The target is 3-hydroxyisobutyryl-CoA hydrolase from Gammaproteobacteria: MSSVLFNEHPTHDGHFIAEIKLNAERSLNALTLEMCEAMLPRLHAWATDERVVAVLLDSEGEKAFCAGGDVVNLYKAITGDGDPSFPERFFETEYRLDFLLHTYPKPVICWGNGIVMGGGMGLLSASSHRVVTETSRLAMPEVTIGLYPDVGGQLVFEPLNQWHRALFGDDRQPDQRT

The starting design is a 67-residue minibinder: MRRRELKIGDEALEVPPRRSRNAKRVIVESDDGISEFEIDGERSALDEFIEILIEFPDRRRRRRRRR

Structure prediction before any mutation:
């Protein structure tokens, strides 16, 4: 069973919406090196495929879009029980993925339902169209913030969190001017 | 004053009227602003969201003059 799934949904005019689905619900869809390595070549191919008009990034299950990164393998590398080169490989690959999403020549729509934190906030904030729902729970750990290029991940995160609270929380504010 | 469209790039996709009591509120934030709407969550909110996306790029809703 693959930890990330790729689909193409035909549009009514004969194009496609490309879909990337994180498929590791038991780990709350934590972003792994394997997932990043699988996503990169597909995103590169879709970027120049004239039939693909947008990319949808979502996850299996209702609990989490993506609740972190590959902390188990990071911990193993630090404690000497794993591959000592893993941290550099993971962070470099995740950076390349987030950068590709941020600079993508087509809309990238991220379905950020449920828990979104760590590597998940990296994916959401890199996407051009960031989706949240009533179940979204957004957090941006310090490590994830340090991995982004100077593109303002915190600027995206704070407005999304404010809008989520205004629209789905208990404190009902009247319409906010936009 | 309806927020029944989803803006993606230069396109605006129509969001169908809610058909069930299981409507879910959705916010889409982008550089072009915020789209807010309800979608029918009868089976899955994501599946209903995909149904909106496959109208992209549907030109039938755009105001176009014929030549």
């Amino acid at each position: 069973m693959s930890s990330v799934l790729f689909n193409e949904h035909p549009t009514h005019d004969g194009h496609f919406i490309a879909e990337i689905k994180l498929n590791a619900e038991r780990s709350l869809n934590a972003l792994t090196l394997e997932m990043c390595e699988a996503m990169l070549p597909r995103l590169h191919a879709w970027a120049t495929d004239e039939r693909v008009v947008a990319v949808l990034l979502d996850s299996e299950g209702e609990k989490a879009f993506c609740a972190g990164g590959d902390v188990v393998n990071l911990y193993k590398a630090i404690t000497g029980d794993g591959d000592p080169s893993f941290p550099e490989r993971f962070f470099e690959t995740e950076y390349r993925l987030d950068f590709l999403l941020h600079t993508y020549p087509k809309p990238v729509i991220c379905w950020g339902n449920g828990i979104v934190m760590g590597g998940g906030m990296g994916l959401l904030s890199a996407s051009s169209h960031r989706v949240v729902t009533e179940t979204s729970r957004l957090a941006m750990p310090e490590v994830t913030i340090g991995l982004y290029p100077d593109v303002g991940g915190q600027l995206v995160f704070e407005p999304l969190n404010q809008w989520h609270r205004a629209l789905f929380g208990d404190d009902r504010q009247p319409d906010q001017r936009t | 004053m309806r927020r029944r469209e989803l803006k993606i790039g230069d396109e605006a996709l129509e969001v169908p009227p809610r058909r069930s009591r299981n409507a879910k509120r959705v916010i889409v934030e982008s550089d072009d602003g915020i789209s807010e709407f309800e979608i029918d969550g009868e089976r899955s909110a994501l599946d209903e969201f995909i149904e909106i996306l496959i109208e992209f790029p549907d030109r039938r809703r755009r105001r176009r003059r014929r030549r």

The site on the target includes strand residues such as L56, I109, W111 and H129 to V132, along with the helical residues W163, L167 and F168. The binder's third strand pairs with the target's backbone at R130 and V132, while its helix runs from target W111 toward H12 and D13. Every structure and every change in binding here comes from computation, not measurement. Each design is compared with the parent sequence, meaning the best one so far, and substitutions always refer to the binder.

Is the design with D31Y and F49M predicted to improve on the parent sequence? No, it is a large step backward. In the helix, F49 rests against target L56, I109, W111 and V131, whereas methionine reaches only W111, and the binder shifts. Loop residue 31 only grazes the target before and after. Losing a broad hydrophobic ring is the likelier cause, although the substitutions are not separated.

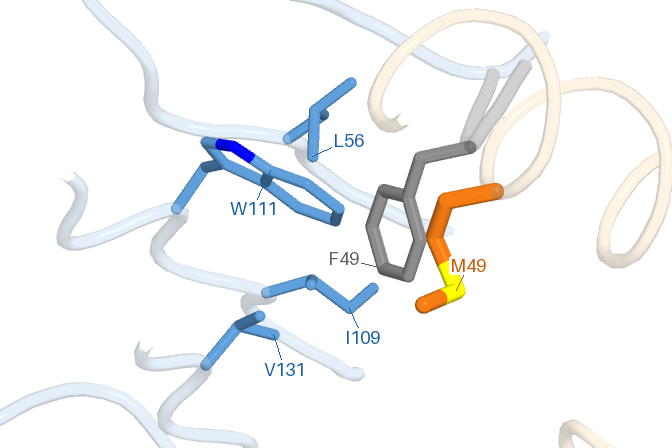
F49M beside target L56, I109, W111 and V131, with the old side chain gray, the new one orange and the target's residues blue. Each close-up shows one of several predicted models, with close polar atoms joined by dashes; the text follows the consensus of the predictions, so the two can differ.

Suppose the budget covers only designs with better predicted binding: does L46A qualify? It doesn't; predicted binding falls sharply. Alanine at this helix position still touches target D58 and W111, but binder F49 loses target L56 and V131, and binder L53 also loses L56. Leucine's bulk probably helps seat the neighboring hydrophobic side chains.

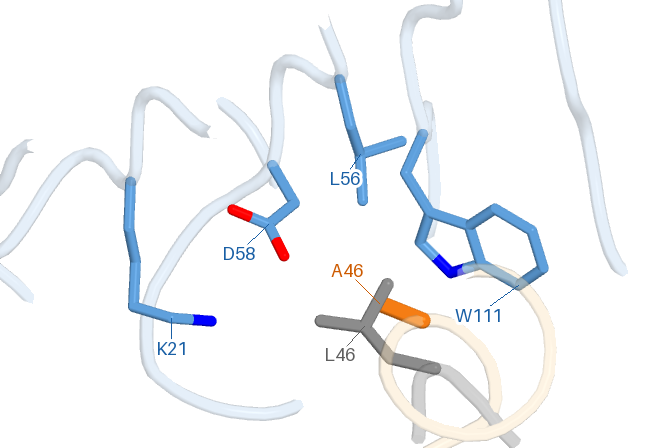
L46A with target K21, L56, D58 and W111.

Does E36A strengthen modelled binding? No, it gets weaker. This residue in the fourth strand only brushes target L167, as either glutamate or alanine, so its own contacts don't explain the result. The binder does move: its I8 leaves target P107 and H129 for Q162, and its R25 loses a hydrogen bond to the backbone of target L167.

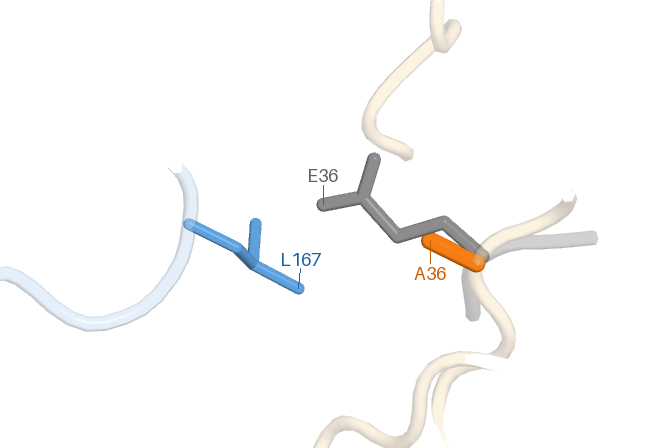
E36A near target L167.

How would E29R and I50P together change the predicted interaction? They would weaken it greatly, and the binder can no longer be placed reliably. In the parent sequence, E29 in the third strand makes a backbone hydrogen bond and a salt bridge with target R130, while I50 in the helix meets target H9 and L56. Arginine reverses a charge and proline tends to break helices, but this design alone cannot apportion the blame.

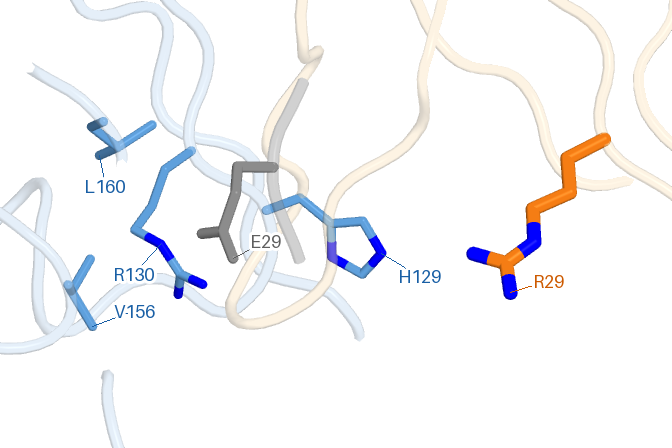
E29R, laid onto the earlier design's pose, with target H129, R130, V156 and L160.

Is the combination of E29I and F49Y a predicted improvement? No, it is a major setback. I29 keeps the backbone bond to target R130 and trades the salt bridge for contact with target L160. Y49 retains target W111 and V131 but loses L56 and I109, and the binder slips out of position. Tyrosine's hydroxyl may suit this nonpolar patch poorly, though its effect is not isolated.

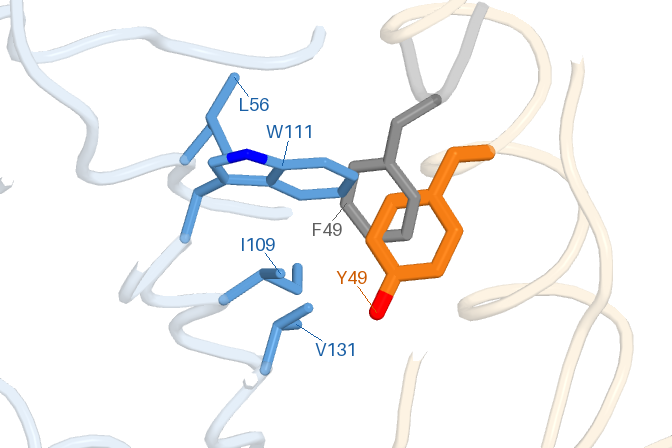
F49Y among target L56, I109, W111 and V131.

Does the design with L46Q and F56Y earn a place in the budget? It doesn't; computed binding goes down. Q46 stays against target W111, gives up target D58 and hydrogen-bonds to the backbone of target S59. Farther along the helix, Y56 touches target V53 just as phenylalanine does. Binder R25 and I27 both lose hold of target L167. A polar group may be a poor replacement for leucine here, but either substitution could be responsible.

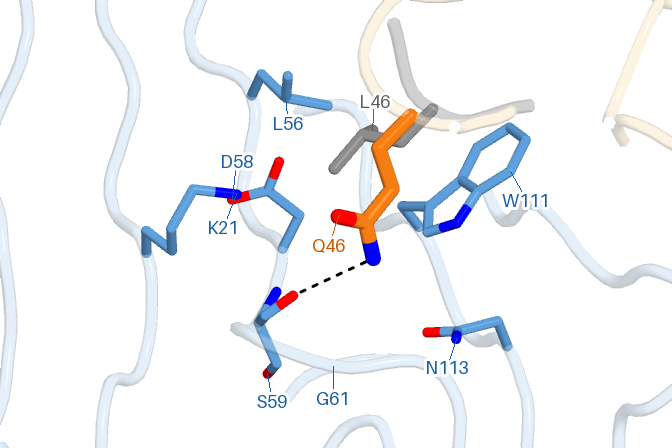
L46Q with target K21, L56, D58, S59, G61, W111 and N113.

Is V28E expected to strengthen binding? No, predicted binding becomes far weaker, and no dependable arrangement of the complex emerges. V28 sits in the pairing strand, against target H129 and V131. Glutamate probably forces a charge into a sheltered spot, while also removing a branched side chain that favors strands.

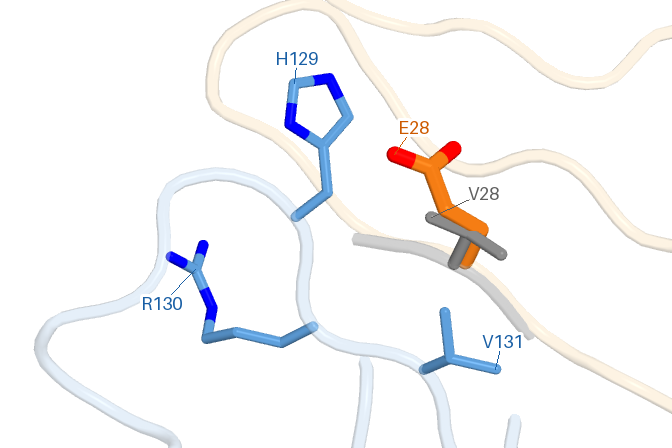
V28E beside target H129, R130 and V131.

What would E55K do to the modelled interaction? It would weaken it. E55, in the helix, lies against target H12 and hydrogen-bonds to it, while lysine finds no lasting partner. The binder also shifts, taking its I8 away from target P107 and H129. The acidic side chain plausibly helps hold this end of the helix beside the histidine.

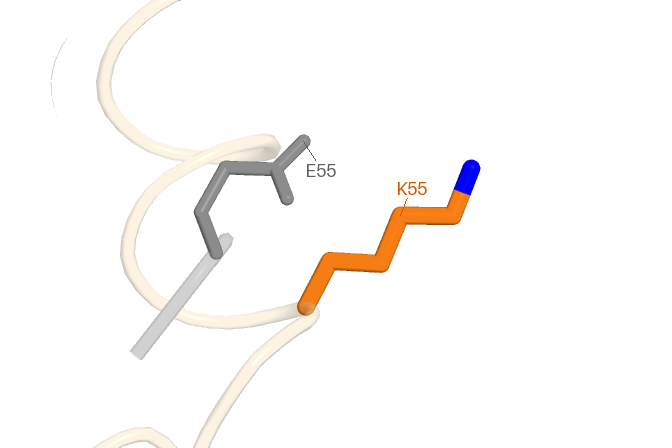
E55K, with the old binder laid onto the new pose and no target residue near enough to be drawn.

Do R25K and L53V together improve on the parent sequence? No, they are predicted to be a long step backward. In the third strand, R25 touches target E134 and F168 and hydrogen-bonds to the backbone of L167; lysine keeps only E134. In the helix, L53 reaches target I17, L56 and I109, while valine holds none of them, and the binder moves. Both substitutions look conservative, yet both shorten a side chain, and either loss of reach could matter.

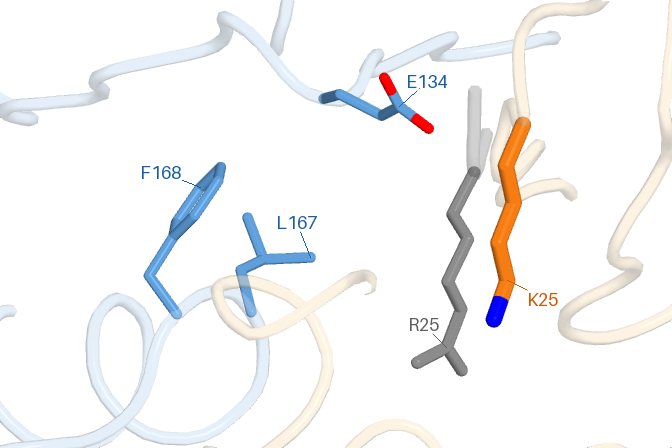
R25K with target E134, L167 and F168.

Would the budget admit E29W combined with F49L? It wouldn't; predicted binding drops steeply. W29 keeps the backbone bond and leans on target R130 without a salt bridge. L49 touches only target W111, and binder L53 loses target L56. Methionine, tyrosine and leucine at 49 all cover less of the patch than phenylalanine, which suggests that its shape matters, although each comes with a second substitution.

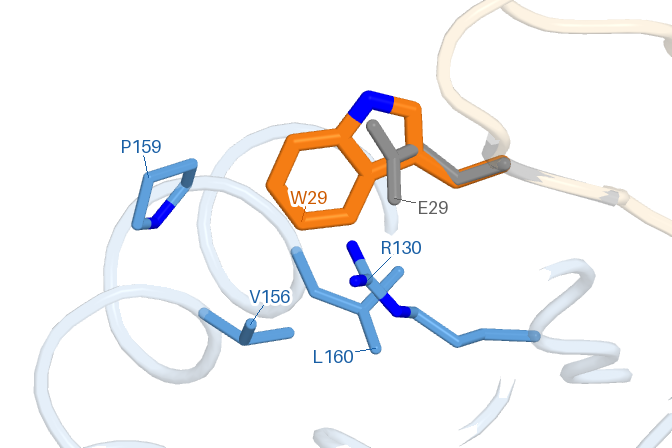
E29W with target R130, V156, P159 and L160.

Does A45L strengthen computed binding? No, it gets weaker. A45, in the helix, touches target W111. Leucine keeps that contact and adds target D58, but the binder adopts a different pose. The original arrangement may leave room for only a small side chain, so an added contact need not be a gain.

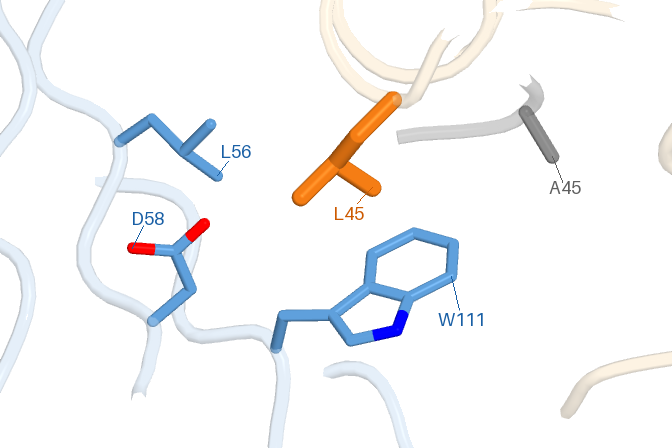
A45L with target L56, D58 and W111, the old binder laid onto the new pose.

How would E29R alone change the predicted interaction? It likely wouldn't change it. The salt bridge gives way to a like charge near target R130, and some contacts with target W163 and L167 disappear, but the backbone bond survives. The salt bridge therefore seems dispensable. This points to I50P as the likely problem in the earlier pair, and adds to the suspicion that position 49 explains the results with E29I and E29W.

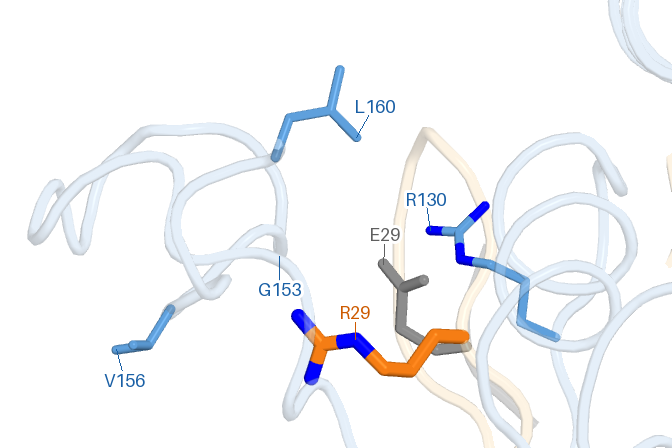
E29R with target R130, G153, V156 and L160.

Is the design with A23P and D58E a predicted improvement? Yes, it is, and it becomes the parent sequence. Loop residue 23 makes no consistent contact with the target before or after. In the helix, binder D58 has no stable partner, whereas the longer glutamate reaches target H12. That reach may help, or proline may stiffen the loop; the pair cannot tell us which.

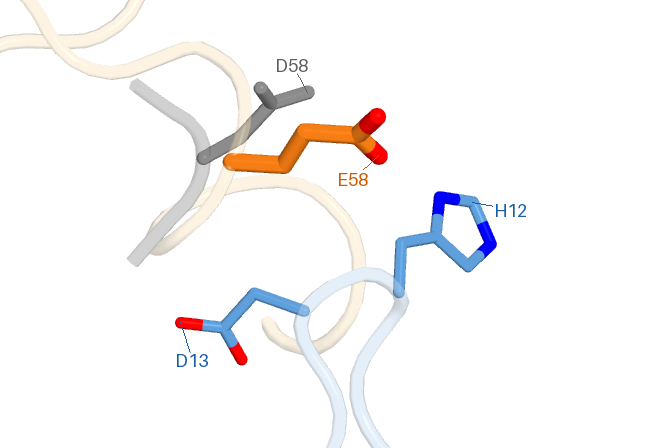
Binder D58E near target H12 and D13.

Does E58M, made on this new parent sequence, qualify for the budget? It doesn't; predicted binding is flat, so E58 stays. Methionine leaves target H12 for the hydrophobic I17, V53 and A54 of the target. Meanwhile, binder R25 loses target L167 and F168, and binder I27 loses L167. Gains at one end of the interface may be offset at the other.

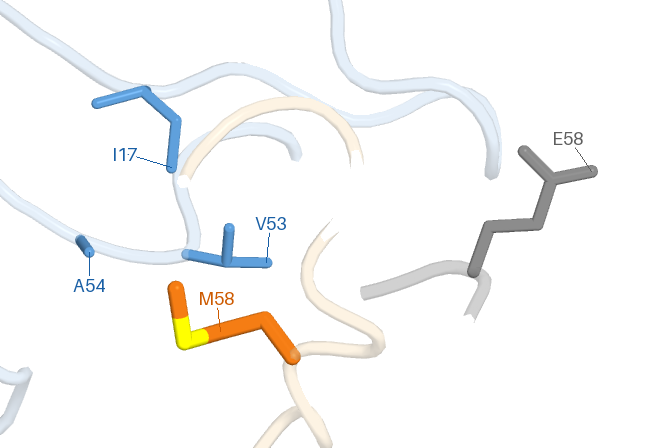
E58M with target I17, V53 and A54, the old binder laid onto the new pose.

Does E55S strengthen modelled binding? No, it weakens it. Glutamate lies against target H12, which the short serine hardly reaches, and binder P57 loses target T11. New contacts elsewhere, including a hydrogen bond between binder K7 and target H129, evidently do not compensate. As with lysine, a loosened hold on H12 is a plausible cause.

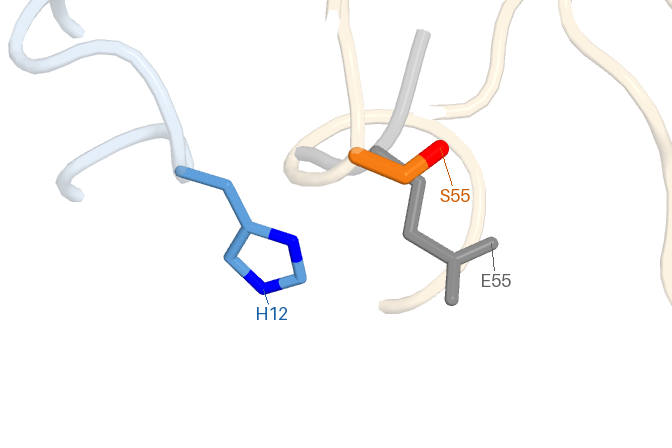
E55S near target H12.

How would P57F change the predicted interaction? It would strengthen it, and this design becomes the parent sequence. P57, in the helix, touches target T11 and D13. Phenylalanine keeps T11 and extends into the hydrophobic patch of target I17, V53 and A54, while binder R65 gains a salt bridge with target D13. Some contacts go, including the backbone bond between binder I54 and target H12. Filling the patch probably outweighs them, and removing proline may also steady the helix.

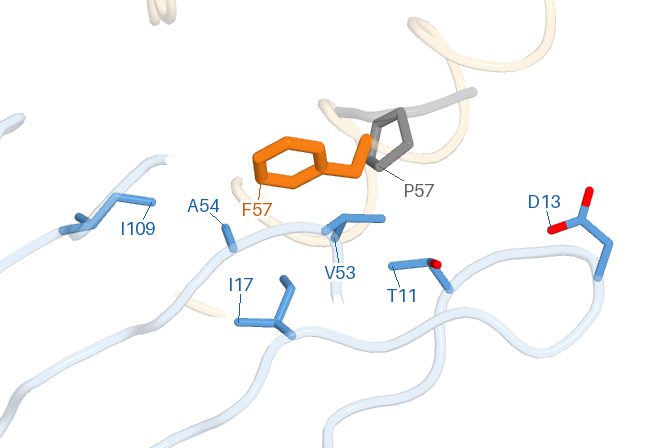
P57F with target T11, D13, I17, V53, A54 and I109.

The best design overall carries A23P, P57F and D58E, and is predicted to bind far better than the start, with a confidently modelled interface: MRRRELKIGDEALEVPPRRSRNPKRVIVESDDGISEFEIDGERSALDEFIEILIEFFERRRRRRRRR

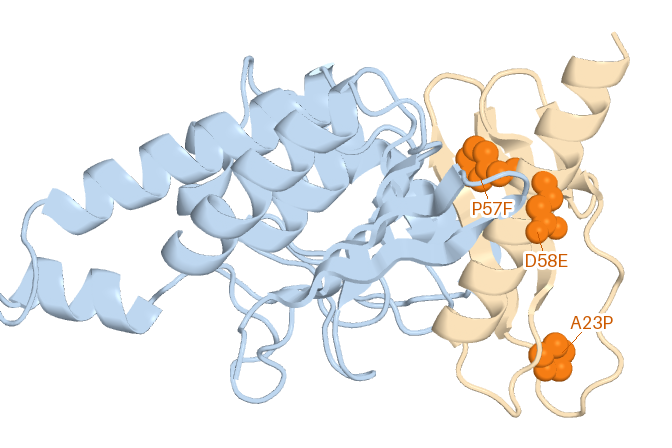
The final complex, with the target pale blue, the binder pale orange and the side chains that differ from the start as orange spheres.

For this target, the predictions favor a paired strand beside a helix with a closely fitted hydrophobic face. In the binder's strand, I27 and residue 29 supply backbone bonds to target V132 and R130, and position 28 suits a nonpolar residue such as valine. The charge at 29 appears to matter little. Along the helix, they favor a small residue at 45 and leucine at 46, both against target W111, and phenylalanine at 57, over target I17, V53 and A54. Keeping R25, F49, I50 and L53 also looks wise, though that evidence comes from paired substitutions.

At the margins, the predictions favor glutamate at 36 and 55, while 58 accepts glutamate or methionine; P23 is carried along with its own contribution unknown. They argue against a charge at 28, proline within the contacting helix, extra bulk at 45, and shortening the hydrophobic side chains that seat the binder on the target.